Researcher: The target is dynactin subunit 5 from Dothideomycetes, and the binder is a 93-residue minibinder.

Target sequence: MSRPAARKAAPKGEYIETDSGNKVSRRSAITGTANITLGGRTVIMADVQLRGDLHPTRSAPSQSGKDVTPTSISIGRCTVISQGSVIKPPSRISRGQVHYYPMKIGDNVFVGPNSTIQAISISSHVHVGNNCTIGPFVIIKENVKILPHTVVPANMVIASGSVIGGRPARVVGDVGEGWGVSGGGGGGLGVGGGGEEKWVEGGDLRELVRSIR

Starting design: SLDGYTILDAELEDAVSADGEPVKLARLLVQDADGNQEFLILIFDPDTHEIDAFFFKGEVPFDESDVEFFEQDGDFFVDLNGEEDNIVNLDAQ

Modelled complex:
Amino acid sequence: MSRPAARKAAPKGEYIETDSGNKVSRRSAITGTANITLGGRTVIMADVQLRGDLHPTRSAPSQSGKDVTPTSISIGRCTVISQGSVIKPPSRISRGQVHYYPMKIGDNVFVGPNSTIQAISISSHVHVGNNCTIGPFVIIKENVKILPHTVVPANMVIASGSVIGGRPARVVGDVGEGWGVSGGGGGGLGVGGGGEEKWVEGGDLRELVRSIR
Amino acid sequence: SLDGYTILDAELEDAVSADGEPVKLARLLVQDADGNQEFLILIFDPDTHEIDAFFFKGEVPFDESDVEFFEQDGDFFVDLNGEEDNIVNLDAQ
């Protein structure tokens, strides 16, 4: 006869869940939340910094009667930002003033732990490894894999289907036809660990998001 | 007009693809009829004339196949919809 499980404390969960299914860690450091958009079913893990306070400065009064909220960071659906990563809008200095540019991260993007992202654009189905540095104004197209410990210099454009690695980053391969496709072979297992995995790199991350508690 | 957007500013910068190919990156500040300001990013290869675009709000407000890049009198220009009236000087400041 097994012993009853120890009674767990009735703690607050790790994540605050939004109406659209986003999961935001209580230990994340999110600033300027009014300037941040999450697309739904998106996960922001512990110690992630989202610098929504770094937004474009309007130089003229609103031209319409509508309230216009400046956007700093847009993150799509089913995207996972892993522990310790920093999402920071790119900036330029012009005539002695700092100008921030809004950045967009697409759907089904995985950002590995401890990575710094200053890209202007990351398209959908991109996998960024751990400990990467993605420089200001980098543009990452769809279906790209960034290997762990990669440094992508400022202003680099990464074409769809690329595998990127190195310091500085370079194309080291192509993702291939199986990118984002669940393992369809008989008893095959997906990427991400033991048992029956329900997500793969570059694929639909809905089940990964659902599994994160 | 540019399909309901007004172009307020443009910046041009040299960039490079991950394959090492030189490209140009143009950042356009655009404003819709409601006064919302957004960035439209153009990436183009000045040698092949291949063009790609990113619009923060979603799909670009024009047919990318209608975009033409050209150089005149030392300045770079882009025509966003195939009509001369919508030509943007990328080197103007």
């Amino acid at each position: 006869m097994s012993r009853p499980a120890a009674r767990k404390a009735a703690p607050k969960g790790e994540y605050i869940e939004t109406d659209s299914g986003n999961k935001v860690s209580r230990r994340s450091a999110i600033t300027g939340t009014a300037n941040i958009t999450l697309g739904g079913r998106t996960v922001i893990m512990a110690d992630v910094q989202l610098r929504g306070d770094l937004h474009p400065t309007r130089s003229a009064p609103s031209q319409s009667g509508k309230d216009v909220t400046p956007t700093s960071i847009s993150i799509g659906r089913c995207t996972v930002i892993s522990q310790g990563s920093v999402i920071k809008p790119p900036s330029r200095i012009s005539r002695g003033q700092v100008h921030y540019y809004p950045m967009k991260i697409g759907d089904n993007v995985f950002v590995g732990p401890n990575s710094t992202i200053q890209a202007i654009s990351i398209s959908s189905h991109v996998h960024v490894g751990n400990n990467c540095t993605i420089g200001p104004f980098v543009i990452i197209k769809e279906n790209v894999k960034i290997l762990p410990h990669t440094v992508v210099p400022a202003n680099m454009v990464i074409a769809s289907g690329s595998v990127i690695g190195g310091r500085p980053a370079r194309v080291v391969g192509d993702v291939g036809e199986g990118w984002g496709v669940s393992g369809g072979g008989g008893g095959g297992l997906g990427v991400g660990g033991g048992g029956e995995e329900k997500w793969v790199e570059g694929g639909d991350l809905r089940e990964l998001v659902r599994s994160i508690r | 007009s540019l399909d309901g957007y007004t172009i307020l500013d443009a910046e041009l910068e040299d960039a490079v693809s991950a394959d090492g190919e030189p490209v140009k990156l143009a950042r356009l500040l655009v404003q819709d009829a409601d006064g919302n300001q957004e960035f439209l990013i153009l990436i183009f290869d000045p040698d092949t004339h291949e063009i790609d675009a990113f619009f923060f709000k979603g799909e670009v407000p024009f047919d990318e196949s209608d975009v033409e890049f050209f150089e005149q009198d030392g300045d770079f220009f882009v025509d966003l919809n195939g009509e001369e009236d919508n030509i943007v000087n990328l080197d103007a400041q």

How does this design sit on the target?

Modeller: It lays its strands against the target. On strand 1, binder E11 and E13 form salt bridges with target R92, while binder V16 and the loop residue A18 make backbone hydrogen bonds with target V157. On strand 3, binder F39 rests against target Y101 and P102, and binder I43 against target I139 and V157. On strand 4, binder D52 pairs with target K141. All the structures and outcomes here are computed predictions of the interface, not measurements.

Researcher: Taking that as the baseline, what does Q72E do?

Modeller: Q72E is predicted to leave binding about the same. Neither glutamine nor glutamate keeps any lasting contact with the target from this spot on strand 5, so the new charge has no evident partner. The baseline stays.

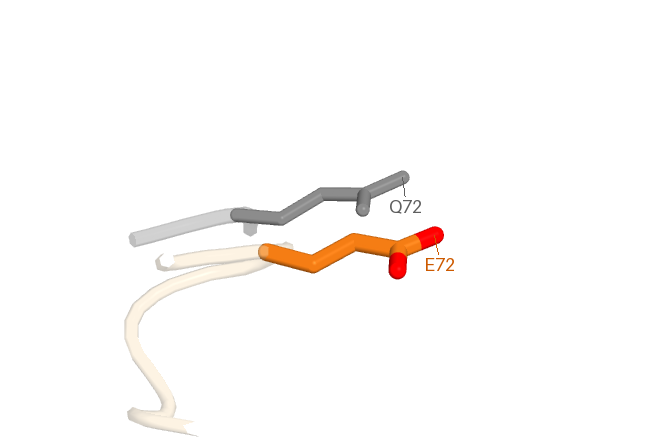
Q72E, with the old side chain gray and the new one orange; target residues, blue in close-ups, are too distant to appear here. Each close-up shows one of several predicted models, with close polar atoms joined by dashes; some don't hold up in repeat predictions, and the text doesn't count them.

Researcher: What about F56Y on strand 4?

Modeller: Predicted binding hardly changes, so F56 stays. The phenylalanine lies against target T71, S74, P102, M103 and K104, whereas the more polar tyrosine holds no consistent contact. The pose shifts, bringing binder L25, F55 and K57 against target N155, I120 and T71, respectively, which may offset the loss.

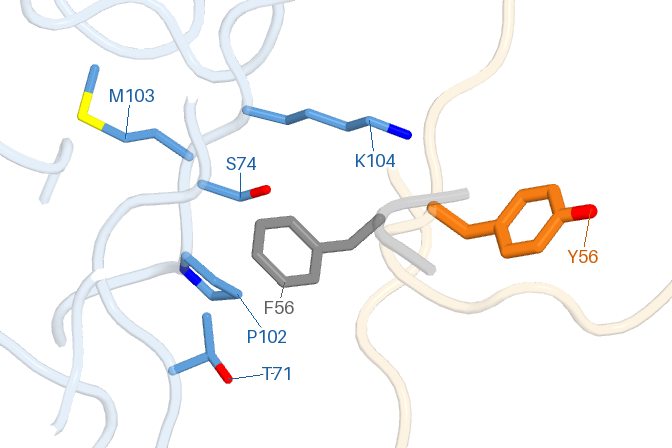
F56Y with target T71, S74, P102, M103 and K104.

Researcher: And V23L on strand 2?

Modeller: V23L is predicted to boost binding greatly. Valine only grazes target V157, while the longer leucine settles against it, probably filling a hydrophobic gap. Binder D14 also gains a backbone hydrogen bond to target N155, and binder V16 meets target M156. This mutant becomes the baseline.

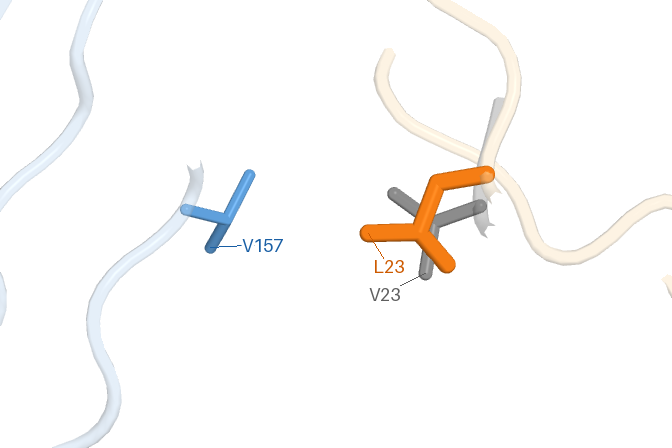
V23L beside target V157.

Researcher: How does A18L fare, in the loop after strand 1?

Modeller: It is predicted to diminish binding sharply. Alanine fits against target M156 and I158 while its backbone bonds to target V157. Leucine also reaches target I164, A169 and V171, but the pose shifts and that bond disappears. So do binder V16's backbone bonds to target N155 and V157, and binder L23's contact with V157. The bulk seems to pry the paired backbones apart, and A18 is retained.

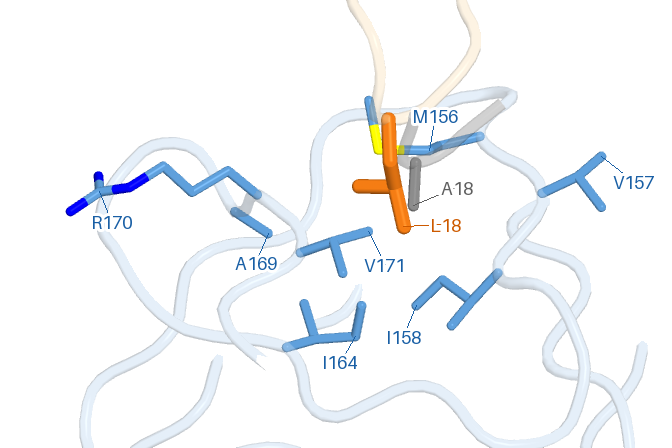
A18L among target M156, V157, I158, I164, A169 and V171.

Researcher: What happens with F54H on strand 4?

Modeller: Binding is predicted to hold level, and the baseline stands. Phenylalanine leans on target K104, I120 and S121, which histidine merely brushes. That suggests this packing contributes little.

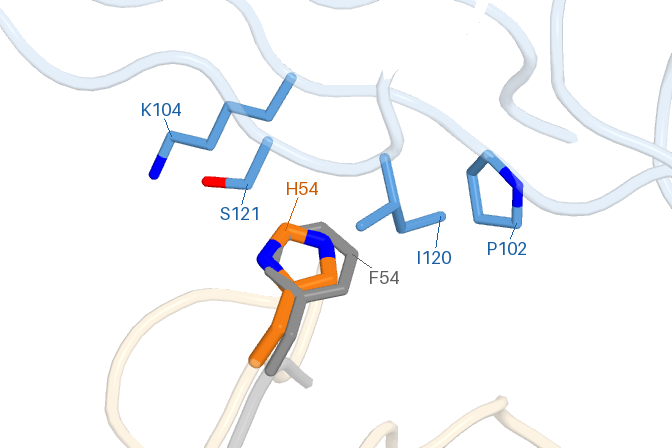
F54H with target P102, K104, I120 and S121.

Researcher: And N36F on strand 3?

Modeller: A large boost in binding is predicted. Asparagine has no stable partner, but phenylalanine lies against target loop residues A60, P61 and Q63, where alanine and proline offer nonpolar surface suited to a ring. Strand 4 contacts also rearrange: binder A53 and F55 gain target I139 and P102, respectively, while binder F54 and F56 lose some packing. The benefit may therefore extend beyond the ring. N36F joins V23L in the baseline.

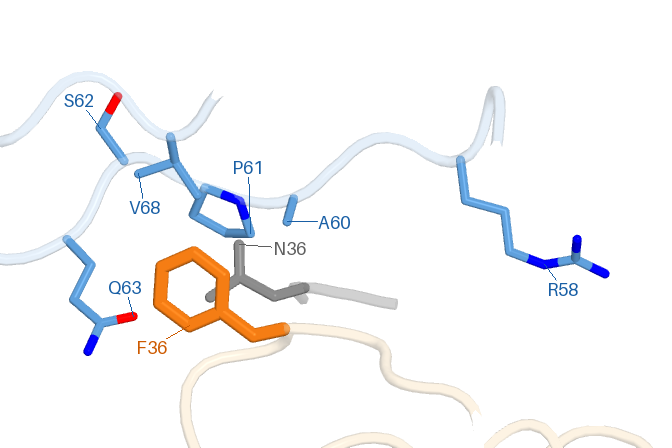
N36F with target R58, A60, P61, S62, Q63 and V68.

Researcher: What does S17I do on strand 1?

Modeller: This substitution is predicted to diminish binding greatly, so it is dropped. Serine and isoleucine both just skim target M156 and V157, which explains little. Binder L23 does lose target V157, hinting that the larger side chain disturbs the neighbouring fit.

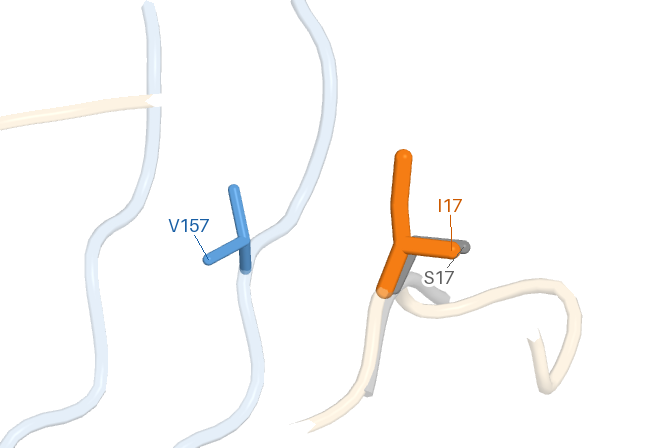
S17I beside target V157.

Researcher: How about F55L on strand 4?

Modeller: F55L is predicted to diminish binding. Phenylalanine spans target P102 and I120, whereas leucine reaches only I120, and binder F39 loses target P56. Leucine is hydrophobic too, but apparently too small to cover the patch. F55 stays.

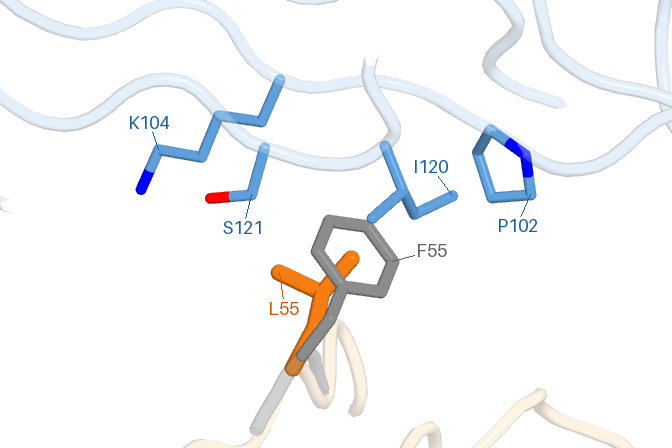
F55L with target P102, K104, I120 and S121.

Researcher: And D52F on the same strand?

Modeller: The prediction is diminished binding, so D52 remains. Aspartate makes both a salt bridge and a backbone hydrogen bond with target K141. Phenylalanine trades these for contact with target V157, while binder L23 loses V157 and binder F36 loses target P61. The ring may be competing for surface that leucine already covers.

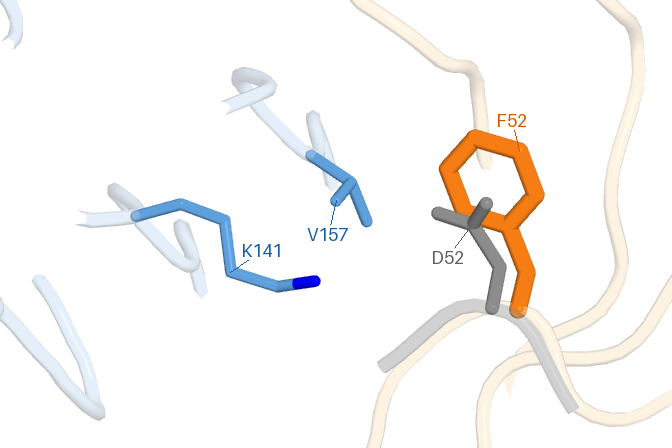
D52F with target K141 and V157.

Researcher: What does S17Y give?

Modeller: It is predicted to diminish binding severely. Unlike serine, tyrosine presses against target V157 and A159, but binder A18, F36 and K57 lose target I158, P61 and P102, respectively. Taken with the isoleucine mutant, this suggests position 17 has little room for bulk, and serine is kept.

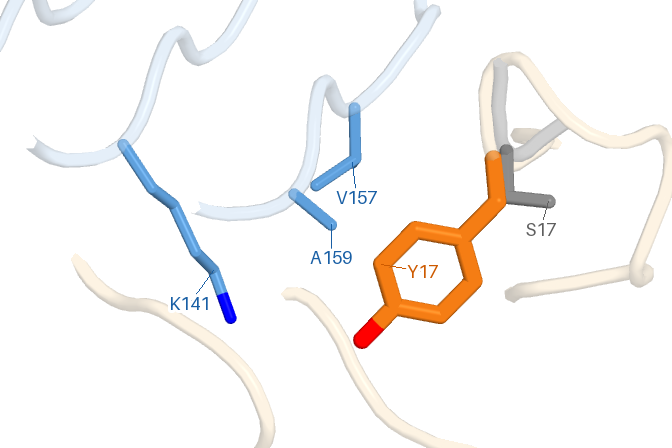
S17Y with target K141, V157 and A159.

Researcher: What about A15N on strand 1 together with F39D on strand 3?

Modeller: The pair is predicted to diminish binding greatly and is not carried forward. In the baseline, binder A15 touches target N155, and binder F39 nestles among target P56, R58, Y101 and P102. The mutant cannot be placed reliably on the target, so its contacts are unknown. Putting a charge where a ring was packed is plausibly costly, but neither substitution can be blamed alone.

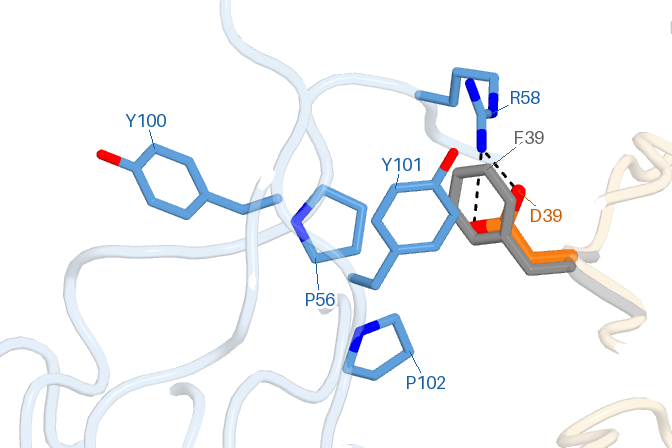
F39D with target P56, R58, Y100, Y101 and P102.

Researcher: And E13T on strand 1?

Modeller: Predicted binding is much diminished. Glutamate hydrogen-bonds to target N155, which the shorter threonine scarcely reaches. Binder F36 gains target V68, but that apparently cannot make up for the missing bond. E13 stays.

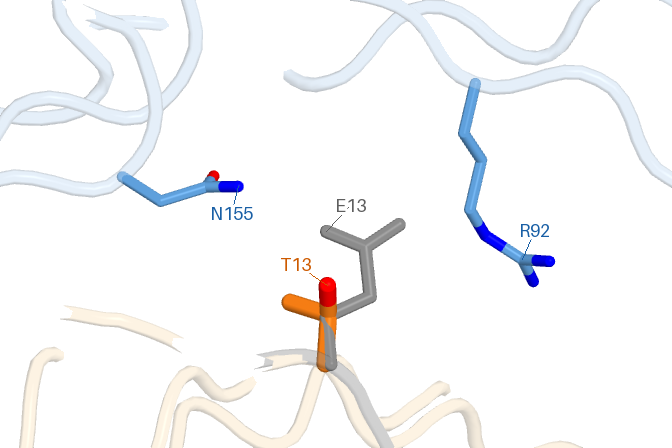
E13T with target R92 and N155.

Researcher: How does F55Q compare with the baseline?

Modeller: It is predicted to diminish binding and is set aside. Glutamine keeps contact with target I120 and adds a hydrogen bond to its backbone, yet both this position and binder F39 lose target P102. As with leucine, the likely cost is giving up a ring that covers P102 and I120 together.

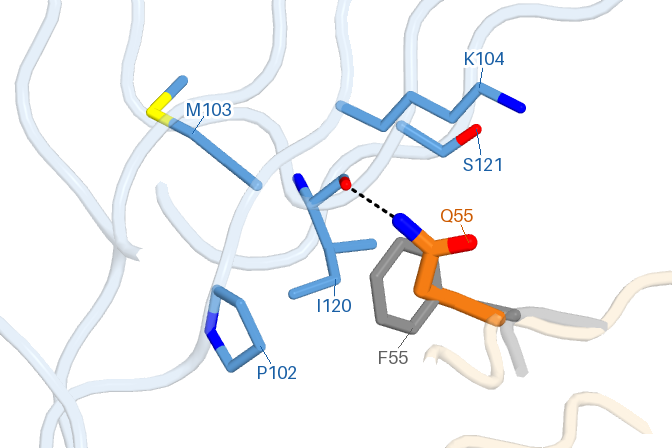
F55Q with target P102, M103, K104, I120 and S121.

Researcher: What about L29M on strand 2?

Modeller: No real change in binding is predicted, and L29 remains. Leucine rests against target R58, while methionine finds no regular partner, so that contact seems dispensable.

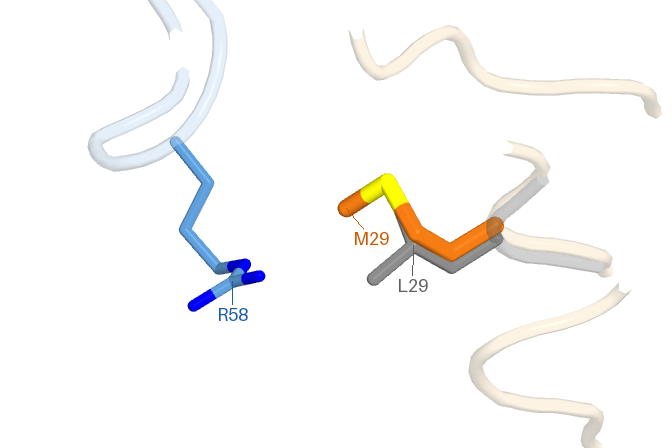
L29M beside target R58.

Researcher: And I43F on strand 3 with K57D in the loop after strand 4?

Modeller: Together they are predicted to boost binding, and both enter the baseline. Binder F43 keeps isoleucine's contacts with target I139 and V157 and extends to N155. Binder D57 touches target P102 as lysine did, but the reversed charge allows a salt bridge with target R58. Elsewhere, binder L25 meets target F137 and binder Q37 hydrogen-bonds to the backbone of target S59, although binder D52 loses its salt bridge with target K141. Either substitution, or both, could be responsible for the gain.

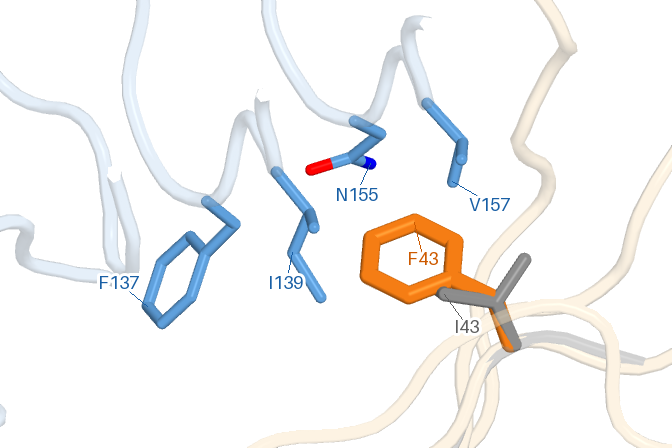
I43F with target F137, I139, N155 and V157.

Researcher: Which design ranks best overall?

Modeller: The one carrying V23L, N36F, I43F and K57D. Its interface is modelled with confidence, and the combination is predicted to boost binding greatly over the start.

Final design: SLDGYTILDAELEDAVSADGEPLKLARLLVQDADGFQEFLILFFDPDTHEIDAFFFDGEVPFDESDVEFFEQDGDFFVDLNGEEDNIVNLDAQ

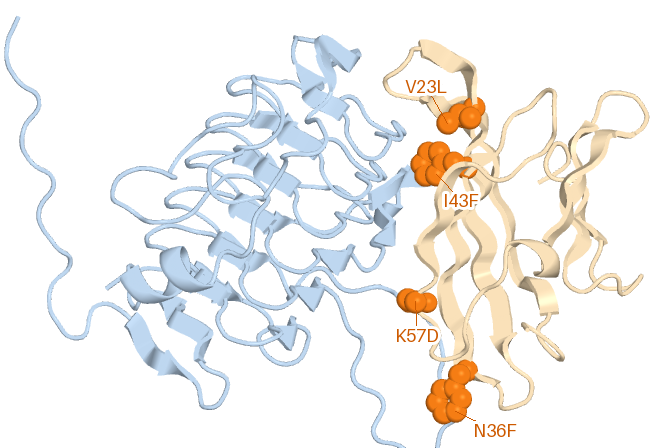
The whole final complex, with the target pale blue, the binder pale orange and the side chains that differ from the start as orange spheres.

Researcher: So what does this target want from a binder?

Modeller: The predictions favor backbone pairing of binder V16 and A18 with the target stretch around N155 and V157. That goes with small side chains at binder positions 17 and 18, and a glutamate at 13 long enough to hydrogen-bond to target N155.

Around that pairing, they favor hydrophobic cover: binder L23 on target V157, binder F36 on target A60 and P61, and binder F55 across target P102 and I120. Aspartate is preferred to phenylalanine at binder position 52, beside target K141. The best design also has binder F39 against target Y101 and P102, binder F43 against target I139 and V157, and acidic binder D57 facing target R58, though the evidence for these comes only from paired substitutions.

Binder positions 29, 54, 56 and 72 tolerate the substitutions tried. The predictions argue against adding bulk at 17 or 18, shortening 13, or removing the ring at 55, and against extra contacts that come at the expense of the paired backbones.